# Shaping a Nanobody Interface Against Glutaredoxin

The target is a glutaredoxin from Pseudomonadota: MAKVEIYTKMACGFCYRAKKLLEMKKVPFEEYSIDLGGAKKSEMLERSNGRMTVPQIFINGRHVGGCDELMALEYQGKLDELLAA

The starting binder is a nanobody (VHH): EVQLVESGGRLVRTGGSLRLSCAASGDTSRIFIMGWFRQAPGKEREVVAEILVRYGITWHADFVKGRFTISRDNAKNTVYLQMNSLKPEDTAVYYCAALVPRSADRFVDHWGQGTQVTVSS

Here is the predicted structure of the unmutated complex.
């Protein structure tokens, strides 16, 4: 089962959709809030090669992108195989 | 293009029930997610429930858990929101939304006009 990480902030509709899609796939994920800035925000920026927006999603350490990219994988039928790795 | 028409919003008493309907028309074959959002005065629009059209799989916001149920009529491109045990804090304009692809990896929400739900004490 893949290791899934998501960076989020409060009152984020895209974060909500991304998390619900992952929950629907019954995949546990680690959620890191960037609301307080600090280490988690810096970590997100570094790992996402400078992306400033949330959510940012990683599957087995690989940067998938944000909500649109995650949903595109599901729409294309590619998300399940990525999560099964 | 997708058009969405909501109906069913009205005044109800606390503890009452209401069913909202949203009929989709136009280019509906590309709809990925349909759902219900709400916006109360002075608040941001928030998701209530969504359905992944391809699989019929649903999810609901925690604040409506056990009280609201989204469903879809597969034959009519219509989604419903069954609202039970209504509370005054459920008072809002309820919007139907449809998420469709805009490009290979971009999506856009289409919105209906909204339907007012008012829950009196």
């Amino acid at each position: 089962m893949a290791k899934v990480e998501i960076y989020t902030k409060m009152a984020c509709g895209f974060c909500y959709r991304a998390k619900k899609l992952l929950e629907m796939k019954k995949v546990p994920f680690e959620e890191y809030s960037i609301d307080l800035g600090g280490a988690k925000k810096s970590e997100m920026l570094e790992r996402s090669n400078g992306r400033m927006t949330v959510p940012q999603i990683f599957i087995n350490g690989r940067h998938v992108g944000g909500c649109d990219e995650l949903m595109a994988l599901e729409y294309q039928g590619k998300l399940d195989e990525l999560l099964a790795a | 293009e997708v058009q969405l028409v909501e109906s069913g919003g009205r005044l109800v008493r606390t503890g009452g029930s209401l069913r909202l309907s949203c009929a989709a028309s136009g280019d509906t074959s590309r709809i990925f997610i349909m759902g219900w959002f709400r916006q109360a005065p002075g608040k941001e629009r928030e998701v209530v429930a969504e359905i992944l059209v391809r699989y019929g799989i649903t999810w609901h916001a925690d604040f409506v858990k056990g009280r609201f149920t989204i469903s879809r009529d597969n034959a009519k491109n219509t989604v419903y929101l069954q609202m039970n045990s209504l509370k005054p804090e459920d008072t809002a304009v309820y919007y139907c939304a449809a998420l469709v692809p805009r490009s290979a990896d971009r999506f856009v929400d289409h919105w209906g006009q909204g339907t007012q739900v008012t829950v009196s004490s």

The site is almost entirely helical. One stretch of the target presents Tyr16, the basic Arg17, Lys20 and Lys25, and the nonpolar Leu21 and Met24. Another presents Met71, Ala72 and Tyr75 among the acidic Asp68, Glu74 and Asp80. The binder meets them mainly with its loops CDR1, CDR2 and CDR3. Residues are numbered sequentially along each chain, not by an antibody scheme.

All structures and effects on binding described here are computed predictions, not measurements. Each variant is built from and compared with the working design, meaning the best design so far.

## Across the binding loops

The I33R, L52F, D105Y variant is expected to bind less tightly than the starting design. Beforehand, binder Leu52 rests against target Met24, binder Ile33 grazes target Met71, and binder Asp105 lies just within reach of target Asp68 and Ala72. The variant cannot be placed reliably on the target, so its contacts are unknown and no single swap can be blamed.

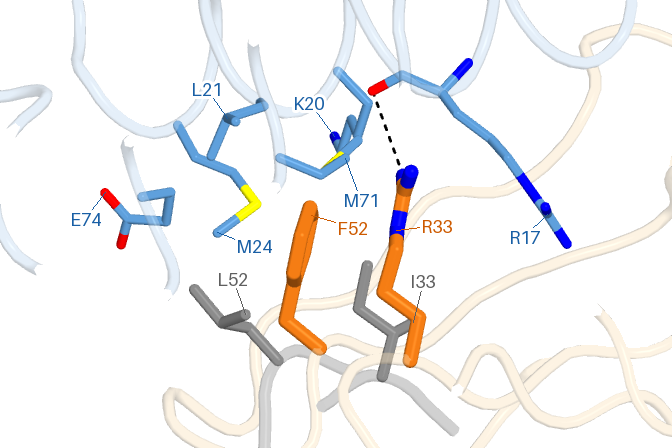
L52F and I33R are shown near target Arg17, Leu21, Met24 and Met71, with old side chains gray, new ones orange and target residues blue. Each close-up shows one of several predicted models, with close polar atoms joined by dashes; only those that persist from model to model count as bonds in the text.

After P101E, the binder is predicted to hold more loosely. Pro101 in CDR3 lies against the ring of target Tyr75, and the glutamate version has no dependable modelled position. A flexible, charged side chain is plausibly a poor substitute on this aromatic surface, and losing proline may also loosen the loop.

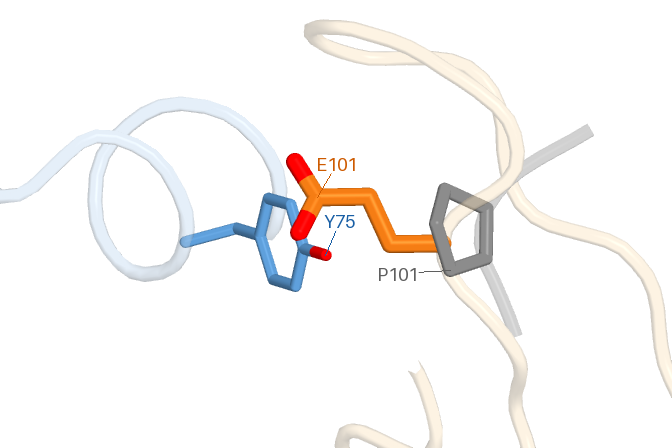
P101E is shown beside target Tyr75, with the variant laid onto the earlier design's pose.

Under F32I, E50Q and L99E, predicted affinity moves downward. In the starting design, binder Phe32 covers target Met71, Glu74 and Tyr75, binder Glu50 forms a salt bridge with target Arg17, and binder Leu99 leans on target Arg17 and Met71. The new arrangement is uncertain. Shortening a nonpolar side chain, neutralizing a salt-bridge partner and putting charge beside methionine could each contribute.

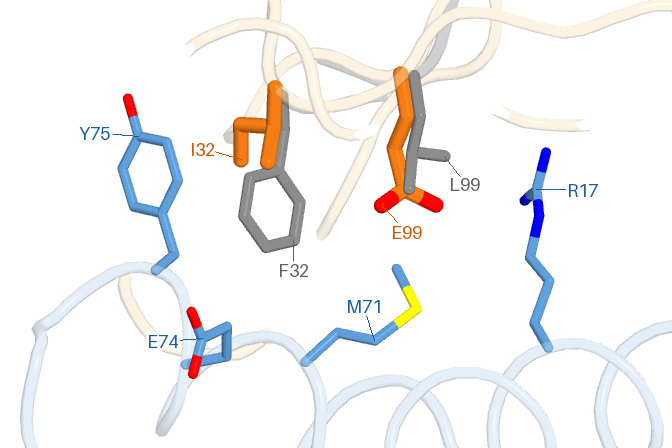
L99E and F32I are laid onto the earlier design's pose beside target Arg17, Met71, Glu74 and Tyr75.

The combination of R30A, I57F and W59Q is computed to be unfavorable. Binder Arg30 originally just brushes target Tyr75, while in CDR2 Ile57 meets target Met24 and Trp59 lies across target Tyr16 and Lys20. No convincing complex emerges for the variant. Loss of the broad tryptophan ring is one possible cause, but the swaps cannot be separated. The starting sequence remains the working design.

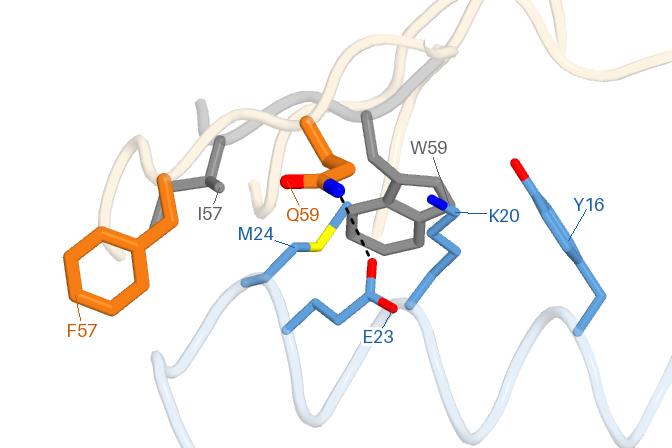
W59Q and I57F are shown with target Tyr16, Lys20, Glu23 and Met24.

## Around target Met71 and Tyr75

With D105T in place, predicted binding rises. Asp105 in CDR3 only skims target Asp68 and Ala72, and threonine does much the same while also brushing target Glu69. These light contacts do not explain the gain by themselves. A reasonable inference is that removing a negative charge eases repulsion from the nearby target acids. D105T is carried forward.

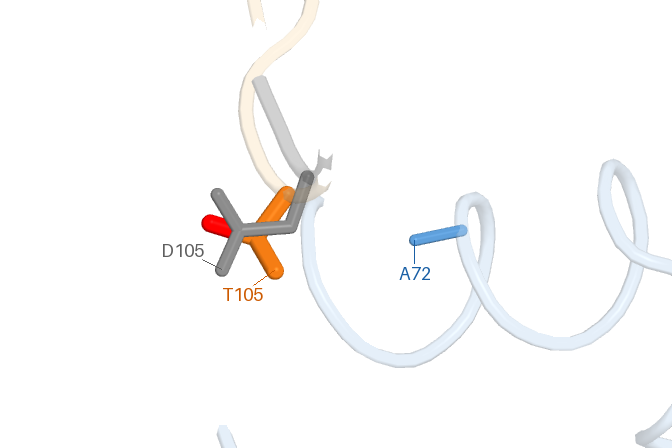
D105T is shown next to target Ala72.

Consider F32L. Relative to the working design, modelled affinity is raised. Leucine at this CDR1 position meets target Met71, Glu74 and Tyr75, just as phenylalanine does, so the visible differences lie elsewhere. Binder Glu50 gains packing and a salt bridge with target Lys20, and binder Leu52 reaches target Leu21. Hydrogen bonds are lost between binder Tyr55 and target Glu74, and between the backbone of binder Ala104 and target Gln76.

The smaller side chain may let neighboring residues settle more favorably while still covering its own patch. F32L joins the working design.

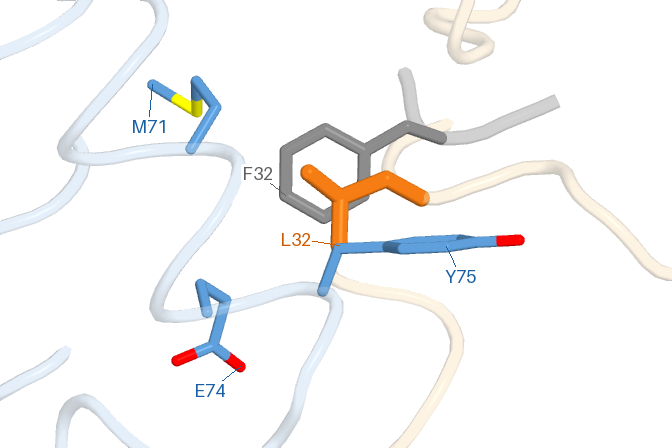
F32L is shown against target Met71, Glu74 and Tyr75.

The I57F, T58S, F107I variant is expected to bind far less tightly than the working design. Phe107 in CDR3 spans target Met71, Ala72 and Tyr75, and its backbone hydrogen-bonds to target Asp68. Isoleucine keeps only the Met71 and Ala72 contacts. Binder Phe57 adds target Lys20 to the existing Met24 contact, while binder position 58 loses its faint touch on Met24.

The whole binder also shifts. Its Arg30 and Ile33 gain contacts, but its Leu32, Val47 and Glu50 lose packing against target Glu74, Tyr16 and Lys20, respectively. The ring at 107 may help set the orientation, although this variant does not isolate it.

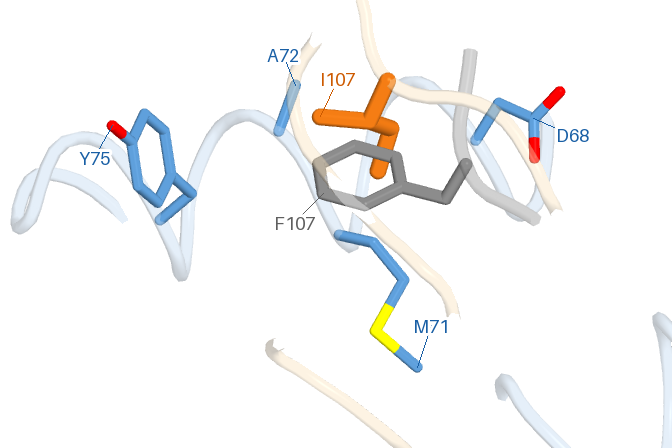
F107I is shown with target Asp68, Met71, Ala72 and Tyr75.

## The edge near target Lys25

After Y55K, T58Y and D109Q, the binder is predicted to bind more loosely. Tyr55 in CDR2 lightly touches target Lys25, Glu74 and Asp80. Lysine there forms salt bridges with both acids but sits close to the like charge of Lys25. Binder Tyr58 finds no steady partner, and binder Gln109 retains only a trace of contact with target Arg17, where aspartate makes a salt bridge.

Binder Glu50 also lets go of target Lys20, and binder Trp59 loses a hydrogen bond to target Glu23, though binder Arg54 gains packing on target Tyr75. The new ion pairs apparently fail to repay these costs, and the swaps are dropped.

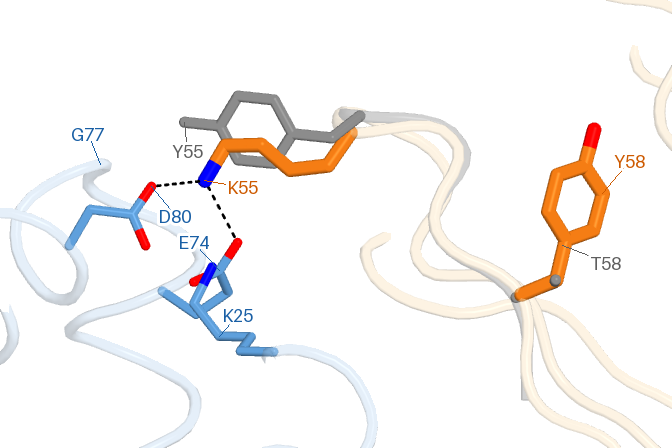
Y55K and T58Y are shown with target Lys25, Glu74, Gly77 and Asp80.

Under I57L, R102E and S103A, computed affinity moves upward. Binder Leu57 keeps isoleucine's contact with target Met24 and extends to target Lys25. Binder positions 102 and 103, in CDR3, have no consistent contact before or after. Leucine's different branching may suit this edge, but effects of the other swaps on charge or loop shape cannot be excluded. All three enter the working design.

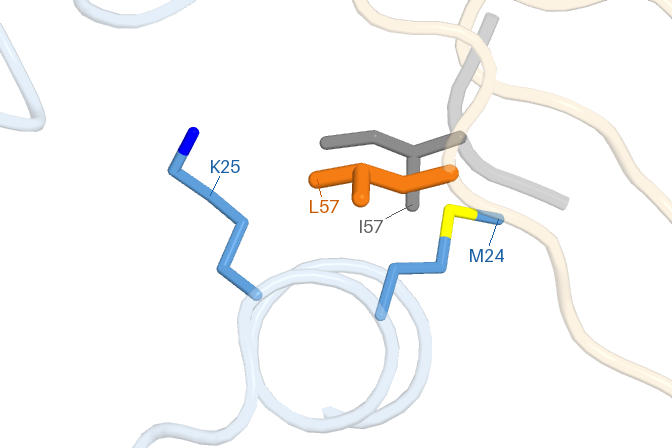
I57L is shown beside target Met24 and Lys25.

## Side chains facing target Tyr75

F107Y is predicted to be strongly unfavorable. Binder Phe107 sits against target Met71, Ala72 and Tyr75, and with tyrosine the binder has no trustworthy placement. Since the only addition is a hydroxyl, the patch probably lacks either room or a hydrogen-bond partner for it. Phenylalanine stays.

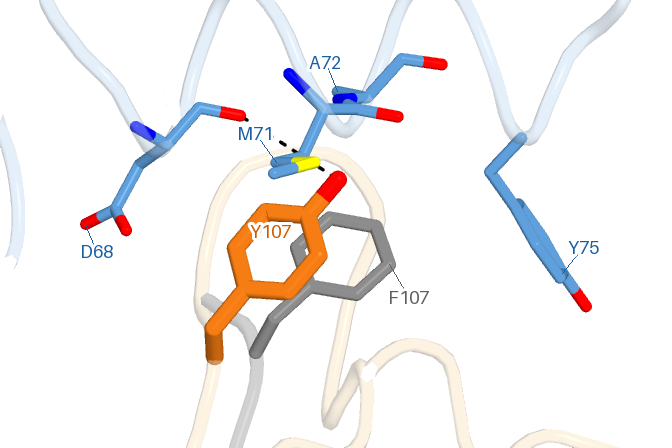
F107Y is shown among target Asp68, Met71, Ala72 and Tyr75.

With L32V in place, modelled binding falls sharply. Binder Leu32 reaches target Met71, Glu74 and Tyr75, whereas valine reaches only Tyr75. New packing of binder Ile33 on target Met71 and binder Phe107 on target Asp68 does not compensate. Together with F32L, this suggests a preferred size and shape: leucine fits better than phenylalanine, but valine is too short. Leucine stays.

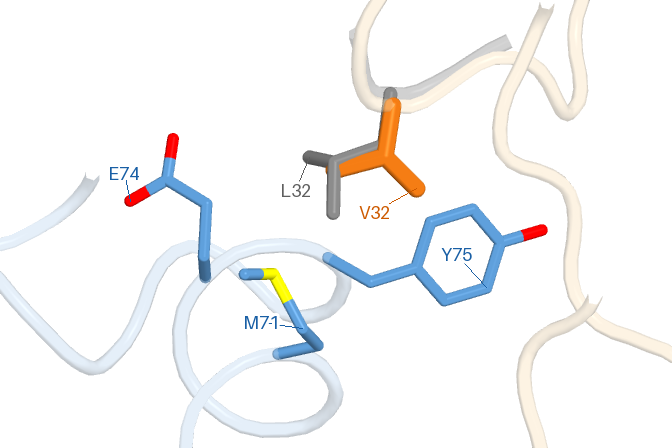
L32V is shown with target Met71, Glu74 and Tyr75.

## CDR2 and CDR3 across the helices

Consider L52N. Relative to the working design, predicted affinity is greatly lowered. Leu52 in CDR2 now nestles against target Leu21 and Glu74, linking both stretches of the site. Asparagine gives up that packing for a hydrogen bond to Glu74. The nonpolar fit seems to be worth more, perhaps because an amide must shed water to make its bond. The swap is not kept.

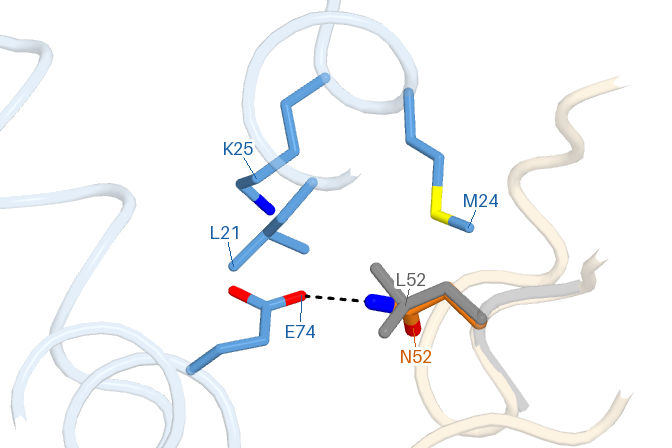
L52N is shown among target Leu21, Met24, Lys25 and Glu74.

The T105N variant is expected to bind about as well as the working design. Binder Thr105 grazes target Asp68 and Ala72, and asparagine grazes these and target Glu69. Both side chains are small, polar and neutral, which fits the idea that the earlier gain here comes from removing charge. Threonine is retained.

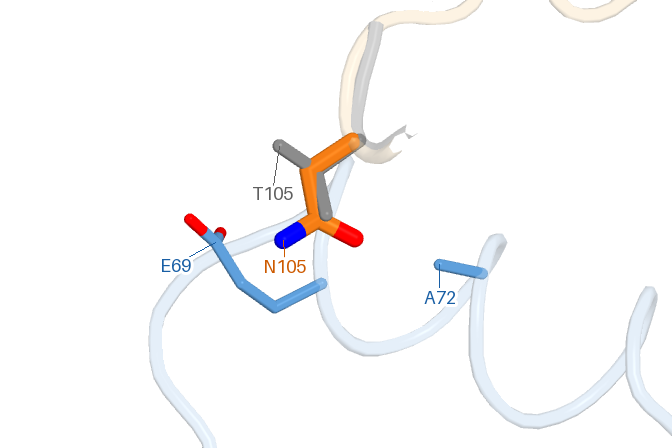
T105N is shown beside target Glu69 and Ala72.

After E50A, the binder is predicted to hold much more loosely. Glu50 in CDR2 forms salt bridges with target Arg17 and Lys20, while alanine merely brushes target Met24. Binder Trp59 also loses its packing against target Tyr16. The acid appears both to complement this basic patch and to help seat neighboring residues, and it stays.

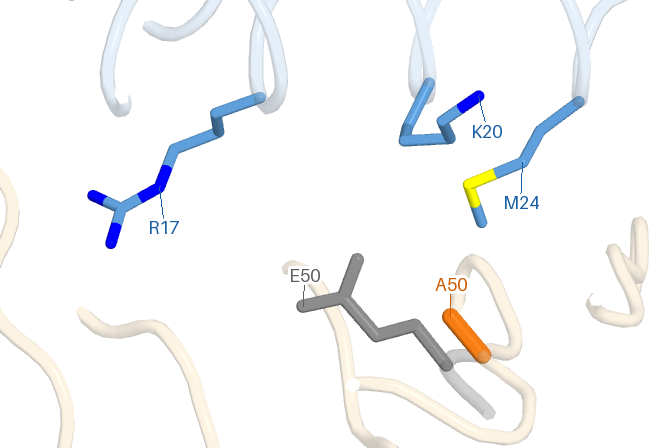
E50A is shown with target Arg17, Lys20 and Met24.

Under L57F, T105L and F107I, computed affinity moves steeply downward. In the working design, binder Leu57 lies on target Met24 and Lys25, binder Thr105 is peripheral, and binder Phe107 covers the patch around target Met71. The variant's placement is too uncertain to supply contacts. It shares Phe57 and Ile107 with an earlier variant that also fares far worse. F107Y makes position 107 a likely contributor, but none of these swaps is tested alone, and none is kept.

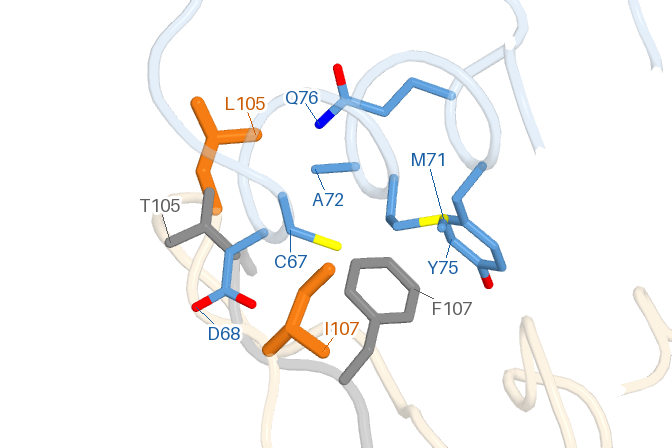
F107I and T105L are shown near target Asp68, Met71, Ala72, Tyr75 and Gln76.

L52R is modelled as strongly unfavorable. It replaces the binder leucine lying against target Leu21 and Glu74, and no reliable bound arrangement results. Although arginine could in principle pair with Glu74, it is probably too long and polar for this space. As with asparagine, the result suggests a preference for compact nonpolar packing.

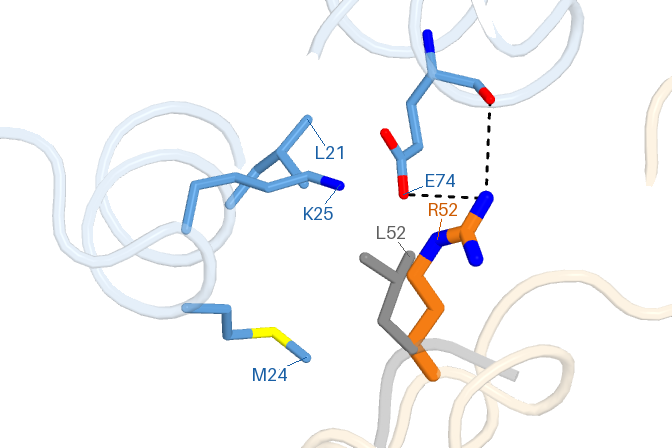
L52R is shown among target Leu21, Met24, Lys25 and Glu74.

## The whole interface

The best design overall carries F32L, I57L, R102E, S103A and D105T. It is predicted to bind far better than the starting design, and its interface is modelled with confidence.

Its sequence is: EVQLVESGGRLVRTGGSLRLSCAASGDTSRILIMGWFRQAPGKEREVVAEILVRYGLTWHADFVKGRFTISRDNAKNTVYLQMNSLKPEDTAVYYCAALVPEAATRFVDHWGQGTQVTVSS

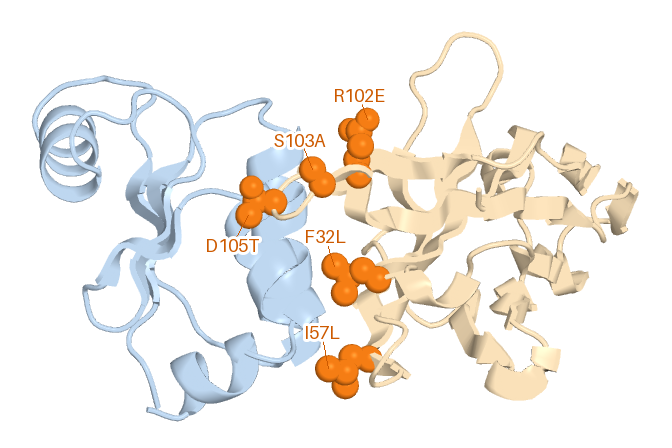
The final complex is shown with the target pale blue, the binder pale orange and the side chains that differ from the start as orange spheres.

The predictions favor closely fitted nonpolar side chains at three binder positions: leucine at 32 against target Met71, Glu74 and Tyr75, leucine at 52 against target Leu21 and Glu74, and phenylalanine at 107 against target Met71, Ala72 and Tyr75. They also favor glutamate at binder position 50, facing target Arg17 and Lys20, and a small neutral residue at binder position 105, near target Asp68. Binder Pro101 is preferred to glutamate beside target Tyr75.

Support for binder Leu57, Trp59 and Leu99 as packing residues, and for binder Asp109 as a partner to target Arg17, is less direct because they change only alongside other swaps. Binder Val47, Arg54 and Arg106 contact target Tyr16, the Tyr75 backbone and Asp68, respectively, but are never varied.

In the binder, the predictions argue against shortening position 32 to valine, putting polar or charged side chains at 52, adding a hydroxyl at 107 or removing the acid at 50. They also caution against trading established contacts for a new hydrogen bond or salt bridge.